# Shaping a minibinder against an SMI1/KNR4 family protein

The target is an SMI1/KNR4 family protein from Burkholderiaceae. Its site consists mostly of strands and loops, with a short helical stretch, and mixes aromatic, aliphatic and charged side chains.

Target sequence: MYENEFANGGPQVSMDDLQHAEADMGVQLPQDFKDYLLFANGGVPSKAYWPIDGGEYLWVKRFLSLKDSLGRGRPIEETYALGLQKAFLSPNLIPFAIDHGGNYFCLDRDGVYFYVVDAWRAEVGFEENARHAKRHLTDGIRSFINGLEEDGY

The binder has 87 residues and meets this surface mainly through helices 1 and 3.

Starting sequence: MSLEEKYEEVRRDYREAFRFLEKYYPKDNDDEPDPEYEEFMERMRRKGYLRGFRGGRSKYEAIKELFREVSRDYIRLFQEVEEERRR

Folding the sequences together gives this model.
Amino acid sequence: MYENEFANGGPQVSMDDLQHAEADMGVQLPQDFKDYLLFANGGVPSKAYWPIDGGEYLWVKRFLSLKDSLGRGRPIEETYALGLQKAFLSPNLIPFAIDHGGNYFCLDRDGVYFYVVDAWRAEVGFEENARHAKRHLTDGIRSFINGLEEDGY
Amino acid sequence: MSLEEKYEEVRRDYREAFRFLEKYYPKDNDDEPDPEYEEFMERMRRKGYLRGFRGGRSKYEAIKELFREVSRDYIRLFQEVEEERRR
Repeated sequence: MYENEFANGGPQVSMDDLQHAEADMGVQLPQDFKDYLLFANGGVPSKAYWPIDGGEYLWVKRFLSLKDSLGRGRPIEETYALGLQKAFLSPNLIPFAIDHGGNYFCLDRDGVYFYVVDAWRAEVGFEENARHAKRHLTDGIRSFINGLEEDGY
Repeated sequence: MSLEEKYEEVRRDYREAFRFLEKYYPKDNDDEPDPEYEEFMERMRRKGYLRGFRGGRSKYEAIKELFREVSRDYIRLFQEVEEERRR
């Protein structure tokens, strides 16, 4: 059960769509992430604020859609491919949402992260850039969705 | 200025930028006067934000770009403060 609602997501996806996405991306998506996508194929969450240290909040603008975003930004597969092409994602990080500043929320099998790609520095290597860009938020997509709050300040 | 003091300044700017982004998203009534918004944007421009941002864009487009720039600074400084606290 998810303690949130999503509006204006992509068309509902099937298990076949998930299998095609995994093949296209060359990764195995975590099962809890696939369960979420079958429930809601992205969209604008009604509870969108993630609390962080000091009483501040991150603000989720939109969860990305798989396959077809209906003109509402780049789908997950294209975002992932762009991240690999531009060398700002490791192959194990799956971008699944954005904030209003163009930063990503990403996940792997170990957690959900806030990921700031604009902080990239040319003078250091990929691994150091990725480490500085990434902030662990919670252990998985379900706890992330259920931890979003309806009010910030 | 210390790392903590810089972090606190950017955190306050992040909060103010967030509030203006909430005010103007997804509205399109950008032609109404908002002196508090203009004063805030002026302060942020004096700090060096929005250097490449051209005029003639809506309040929403301007605050969205500012939020992007400030959130980058905020997260970087937050990580630096956290690393310092763990030592």

All structures and binding effects described here are predicted by computer, and none is measured in a laboratory. Each step makes substitutions in the incumbent, the best design so far, and is judged against it.

## The two contact helices

Step 1. Applying Arg15Ile, Lys64Ile and Phe78Ala yields a much looser predicted binder. In the starting design, Arg15 forms a salt bridge with target Glu56 and rests against target Tyr153, Lys64 grazes target His100, and Phe78 lies against target Asp53 and Arg135. Losing a charge pair and a large ring could both matter, but the variant cannot be placed reliably on the target.

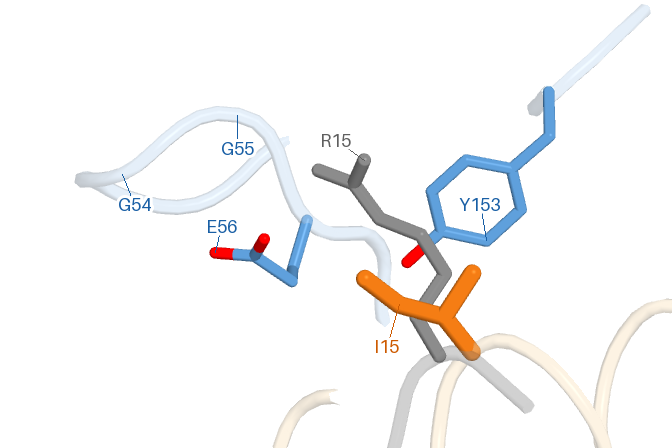
Arg15Ile near target Glu56 and Tyr153, with the old side chain gray, the new one orange and target residues blue. The close-ups each come from a single predicted structure, whose polar contacts are dashed; a bond that most other predictions lack is treated as absent in the text.

Step 2. The computed binding outcome for Tyr14Gln, Arg15Lys and Arg76Gly is a large loss. The incumbent's Tyr14 hydrogen-bonds to the backbone of target Tyr57, while its Arg76 has no steady partner. Glutamine may fall short of that backbone, and glycine tends to destabilize helices, though no dependable model of the complex confirms either idea.

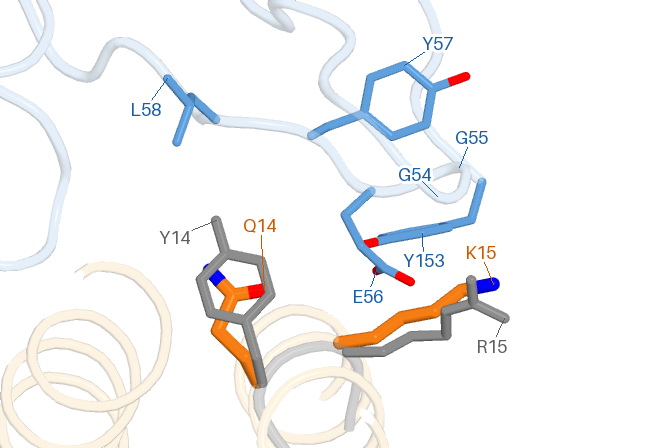
Tyr14Gln and Arg15Lys, overlaid on the incumbent's pose, near target Glu56, Tyr57 and Tyr153.

Step 3. With Arg11Trp, Phe18Ile and Tyr25Arg, predicted binding goes down. Arg11 normally pairs with target Glu56 and hydrogen-bonds to the backbone of target Gly54. Phe18 nestles among target Tyr49, Tyr57, Trp59 and Tyr153, and Tyr25, in a binder loop, leans on target Trp59 and His100. The new arrangement is uncertain, and no single substitution can be blamed.

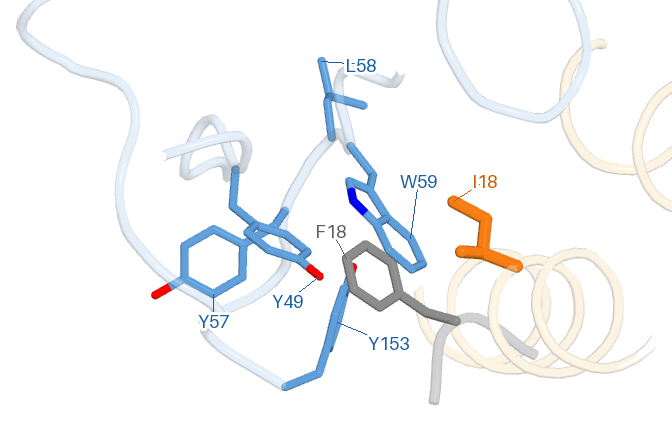
Phe18Ile among target Tyr49, Tyr57, Trp59 and Tyr153.

## Helix 1 and the acidic edge

Step 4. Relative to the incumbent, Arg11Lys is predicted to favor complex formation, and it is carried forward. Lysine still touches target Glu56 but gives up arginine's salt bridge and backbone hydrogen bond. Meanwhile, binder Arg15 gains a hydrogen bond to the backbone of target Gly55, and binder Tyr74 gains one to target Asp53. The benefit may therefore come from other residues settling into better positions.

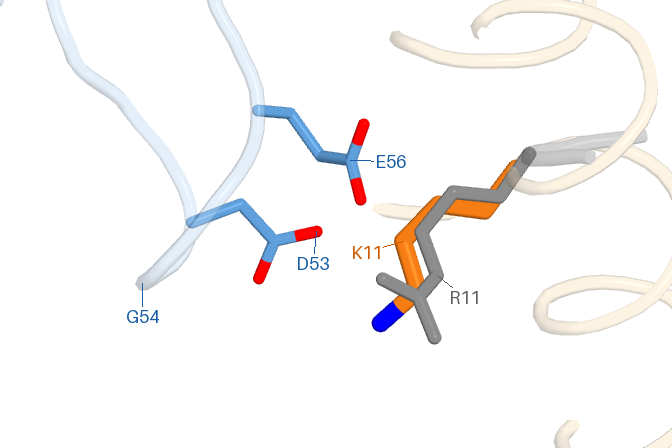
Arg11Lys beside target Asp53, Gly54 and Glu56.

Step 5. The thing to know about Arg15His is that it greatly weakens the modelled interaction. Arginine engages target Gly55, Glu56 and Tyr153 at once, whereas the variant has no trustworthy bound arrangement. Histidine is shorter and mostly uncharged, so this isolated change suggests a need for reach, positive charge or both.

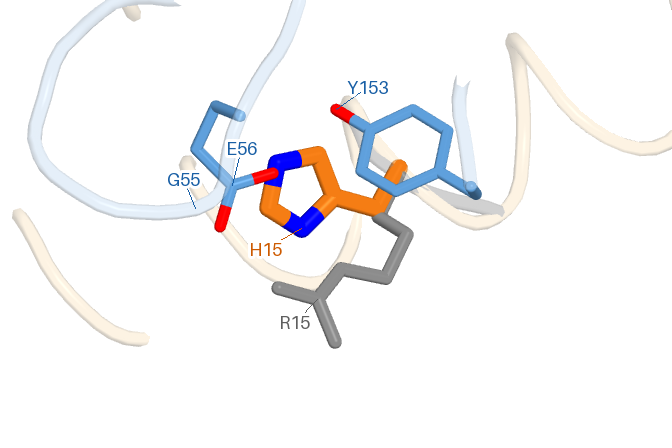
Arg15His, overlaid on the incumbent's pose, near target Gly55, Glu56 and Tyr153.

## The nonpolar patches and their rims

Step 6. For predicted binding, Ile75Arg is strongly detrimental. This helix 3 isoleucine sits against target Phe114 and Val116. Where arginine would lie is unresolved, but such a greasy surface probably offers little compensation for stripping water from a charged group.

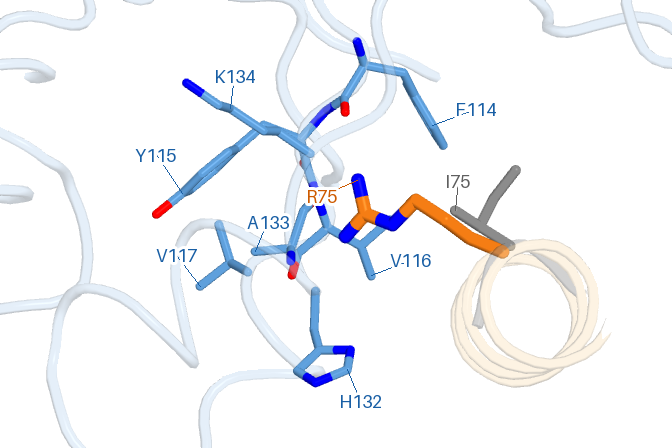
Ile75Arg, overlaid on the incumbent's pose, near target Phe114 and Val116.

Step 7. Leu21Gln with Glu83Asp yields a far looser binder in the prediction. Leu21 covers target Trp59 and His100, while Glu83 only brushes target His132. Putting a polar amide against those rings is the likelier cause, although the substitutions are not separated and their new contacts are unclear.

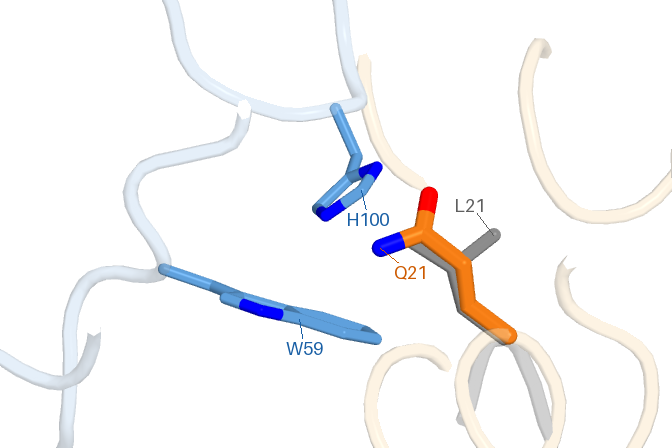
Leu21Gln, overlaid on the incumbent's pose, near target Trp59 and His100.

Step 8. The expected binding outcome for Glu22Met is a large loss. On helix 1, Glu22 lies along target Trp59 and hydrogen-bonds to target Tyr49. Methionine is a poor hydrogen-bond acceptor, which may explain why the variant finds no convincing fit.

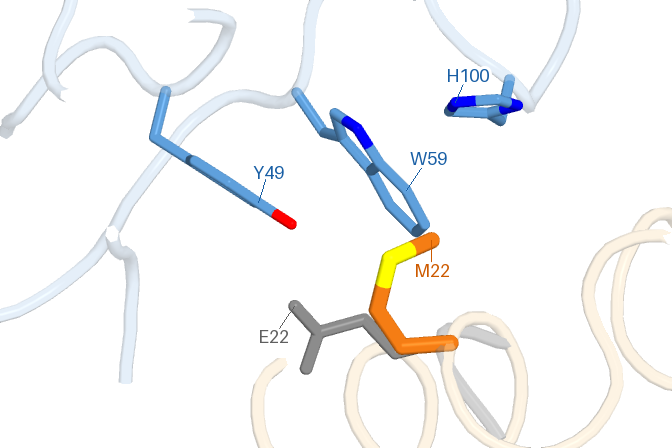
Glu22Met, overlaid on the incumbent's pose, near target Tyr49 and Trp59.

## Along helix 3

Step 9. With Arg68Tyr, Gln79Asn and Glu82Asp, computed binding goes up sharply, and all three are kept. Position 68 surrenders a salt bridge with target Asp118, but its new ring spreads over target Gly101, Gly102 and Asn103, where the glycines leave the backbone accessible. Asn79 retains glutamine's hydrogen bond to the backbone of target Lys134 and adds bonds to the target's His132 backbone and to its Arg135. Asp82 forms a salt bridge with that same arginine, where glutamate had no lasting contact. The shorter polar side chains seem better spaced for this surface, but credit belongs to the group.

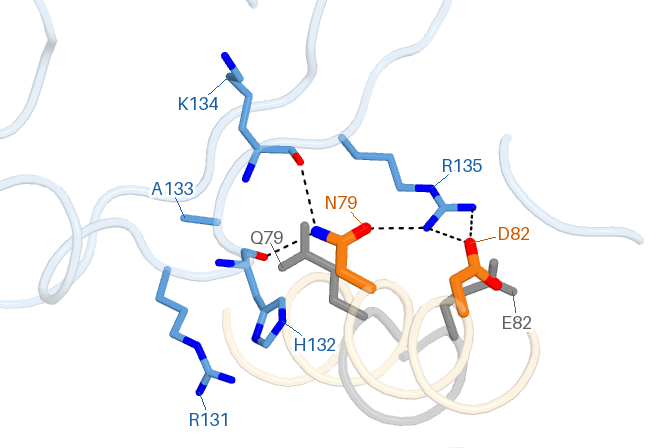
Gln79Asn and Glu82Asp beside target His132, Lys134 and Arg135.

Step 10. Relative to the incumbent, Tyr68Arg, Ile75Phe and Asn79Met are predicted to disfavor complex formation. Arg68 touches only target Gly101. Met79 rests on target His132 and Ala133 without asparagine's hydrogen bonds. Phe75 extends its position's contacts to target Ile52, Leu58 and Arg135, but binder Phe78 loses target Ile52 and Asp53. Wider packing at one position apparently does not repay the losses around it.

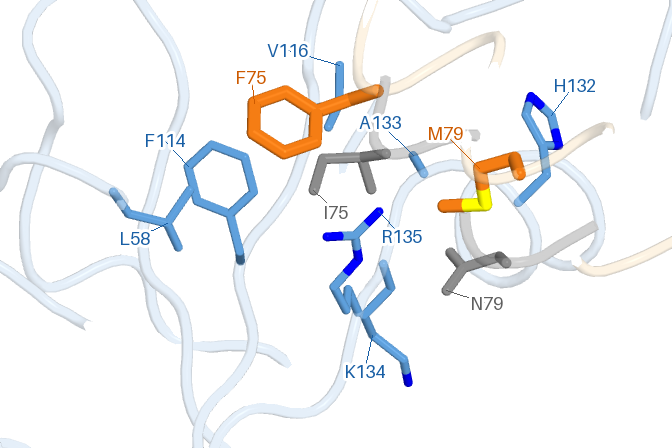
Ile75Phe and Asn79Met near target Phe114, Val116, His132 and Arg135.

Step 11. The key point about Phe67Tyr with Phe78Leu is that the pair strengthens the predicted interaction, so both join the incumbent. Tyr67 touches target Gly101 just as phenylalanine did. Leu78 stays against target Arg135 but lets go of target Ile52 and Asp53, while binder Ser71 gains a hydrogen bond to target Asn103. That bond may help, but the substituted residues' own contacts do not explain the gain.

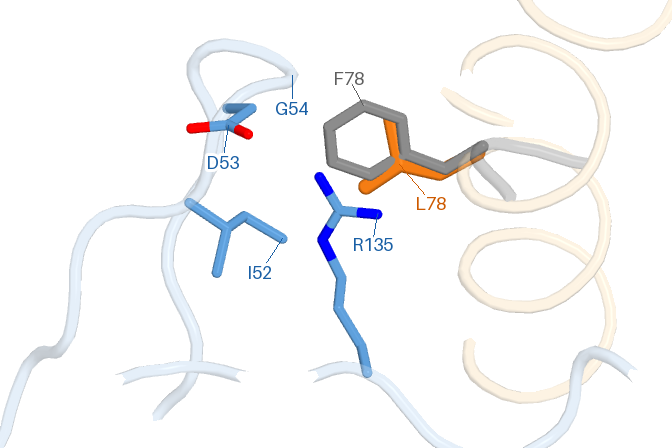
Phe78Leu near target Ile52, Asp53 and Arg135.

## The helix 1 face and the helix 3 flank

Step 12. For modelled binding, Phe18Tyr with Arg76Thr is detrimental. Tyr18 keeps the same aromatic neighbors. Thr76 escapes arginine's like-charge approach to target Arg121 and trades a backbone hydrogen bond with target Asn129 for one with target His132. Elsewhere, binder Tyr68 and Ser71 lose hydrogen bonds to target Val117 and Asn103, respectively, so a shift along helix 3 may be responsible.

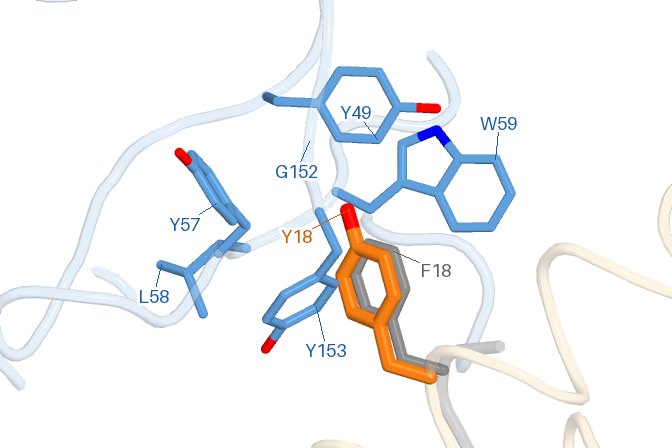
Phe18Tyr among target Tyr49, Tyr57, Trp59 and Tyr153.

Step 13. Applying Tyr7Phe, Lys11Phe and Arg87Lys yields a much looser computed binder. Position 7 has no stable target contact either way, and Lys87 removes a like-charge approach to target Arg131. In this incumbent, Lys11 hydrogen-bonds to the backbone of target Gly54, whereas Phe11 keeps only the packing against target Glu56. Losing a positive hydrogen-bond donor at an acidic edge is a plausible cause, though it is not isolated.

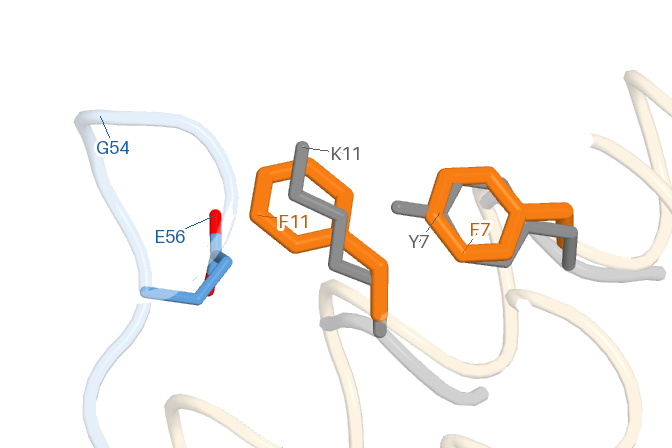
Lys11Phe and Tyr7Phe, shown with target Gly54 and Glu56.

Step 14. The predicted binding outcome for Arg76Leu with Glu80Leu is a wash, and the incumbent stays. Leu76 lies against target Ala119 and His132, shedding both the like-charge approach to target Arg121 and the bond to target Asn129. Leu80 only skims target His132, on which glutamate rested. Relief of repulsion may offset the lost contacts.

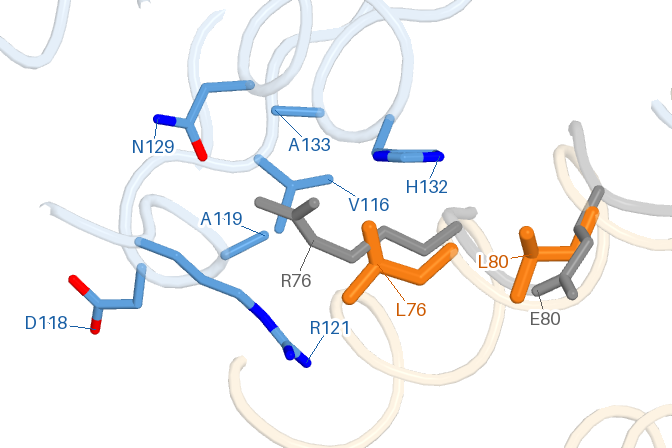
Arg76Leu and Glu80Leu near target Ala119, Arg121, Asn129 and His132.

Step 15. With Phe18Gln and Lys64Met, expected binding stays about level, and neither is kept. Gln18 gives up most of the aromatic packing but still touches target Tyr153 and hydrogen-bonds to the backbone of target Tyr57. Met64 lightly meets target His100 and Gly101, where lysine lay against the histidine. The new hydrogen bond may compensate for the missing ring.

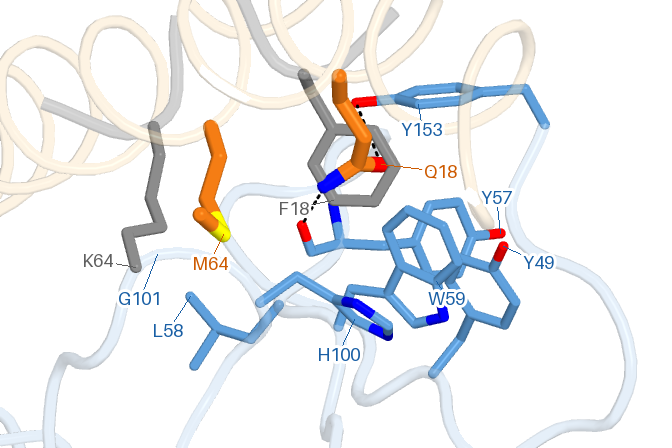
Phe18Gln and Lys64Met, shown with target Tyr57, Trp59, His100 and Tyr153.

Step 16. Relative to the incumbent, Phe18Asn with Arg19Val seems to leave predicted complex formation unaffected, and the pair is not adopted. Asn18 contacts only target Tyr153, and Val19 loses arginine's faint touch on that residue. Binder Lys11 and Glu22 gain backbone hydrogen bonds to target Asp53 and Tyr153, respectively. The ring at position 18 again looks replaceable, perhaps because nearby polar groups adjust.

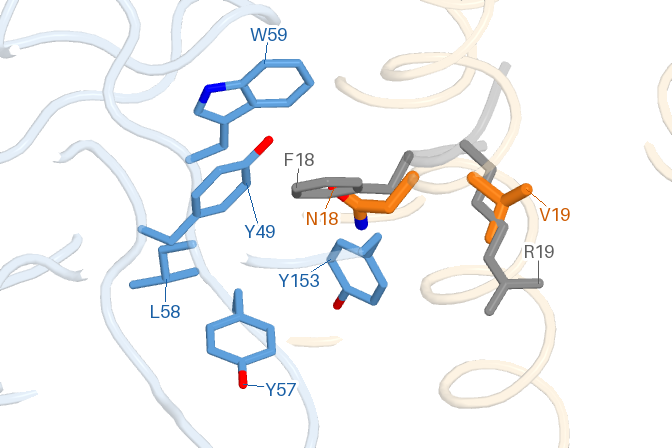
Phe18Asn and Arg19Val near target Tyr49, Trp59 and Tyr153.

Step 17. For computed binding, Arg76His is roughly neutral, so arginine remains. Histidine preserves the packing against target His132 and Ala133, while both the bond to target Asn129 and the like-charge approach to target Arg121 disappear. As with leucine, these effects may cancel.

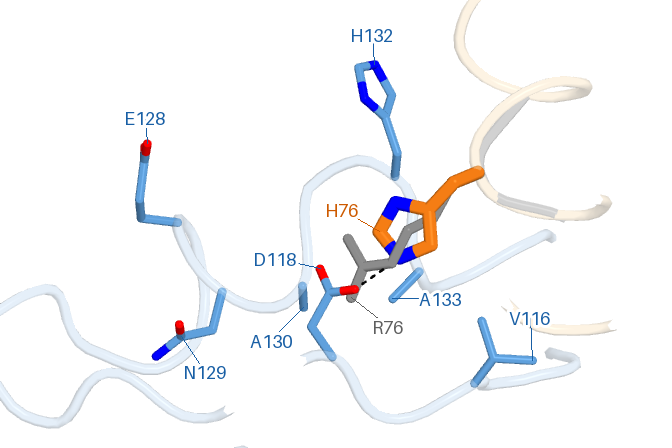
Arg76His near target Asn129, His132 and Ala133.

## The whole interface

The best design carries Arg11Lys, Phe67Tyr, Arg68Tyr, Phe78Leu, Gln79Asn and Glu82Asp. It is predicted to bind far better than the starting design, with a confidently modelled interface.

Final sequence: MSLEEKYEEVKRDYREAFRFLEKYYPKDNDDEPDPEYEEFMERMRRKGYLRGFRGGRSKYEAIKELYYEVSRDYIRLLNEVDEERRR

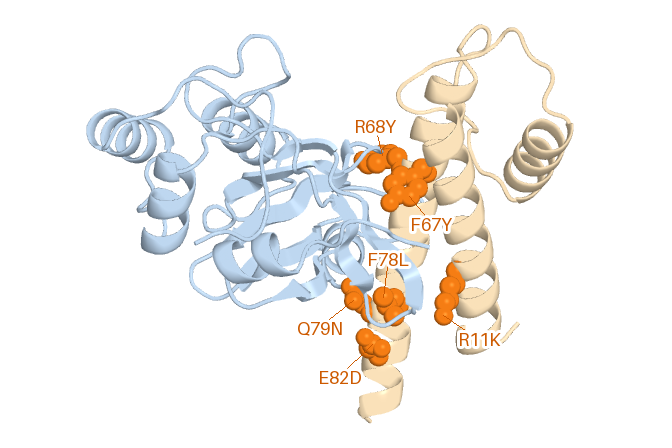
The final complex, with the target pale blue, the binder pale orange and side chains that differ from the start as orange spheres.

On binder helix 1, the predictions favor long, positive side chains, Lys11 and Arg15, facing target Glu56 and the backbone beside it. They also favor nonpolar Leu21 against target Trp59 and a hydrogen-bond acceptor, Glu22, for target Tyr49. Binder Tyr14 and Tyr25 appear worth keeping, although they, like Leu21, are changed only in combinations.

On helix 3, the predictions favor hydrophobic Ile75 over target Phe114 and Val116. As a group, they favor a flat Tyr68 ring on the target's glycine loop and short, polar Asn79 and acidic Asp82 around target Arg135, with a further gain from Tyr67 and Leu78 together. Binder positions 18 and 76 accept some quite different side chains despite their broad contacts, though not the tyrosine and threonine pairing.

The clearest things to avoid are a short, mostly neutral residue at binder position 15, loss of the acceptor at 22 and a charge at 75. Combined substitutions also argue against aromatic rings at 11 and against giving up the hydrogen bonds at 79.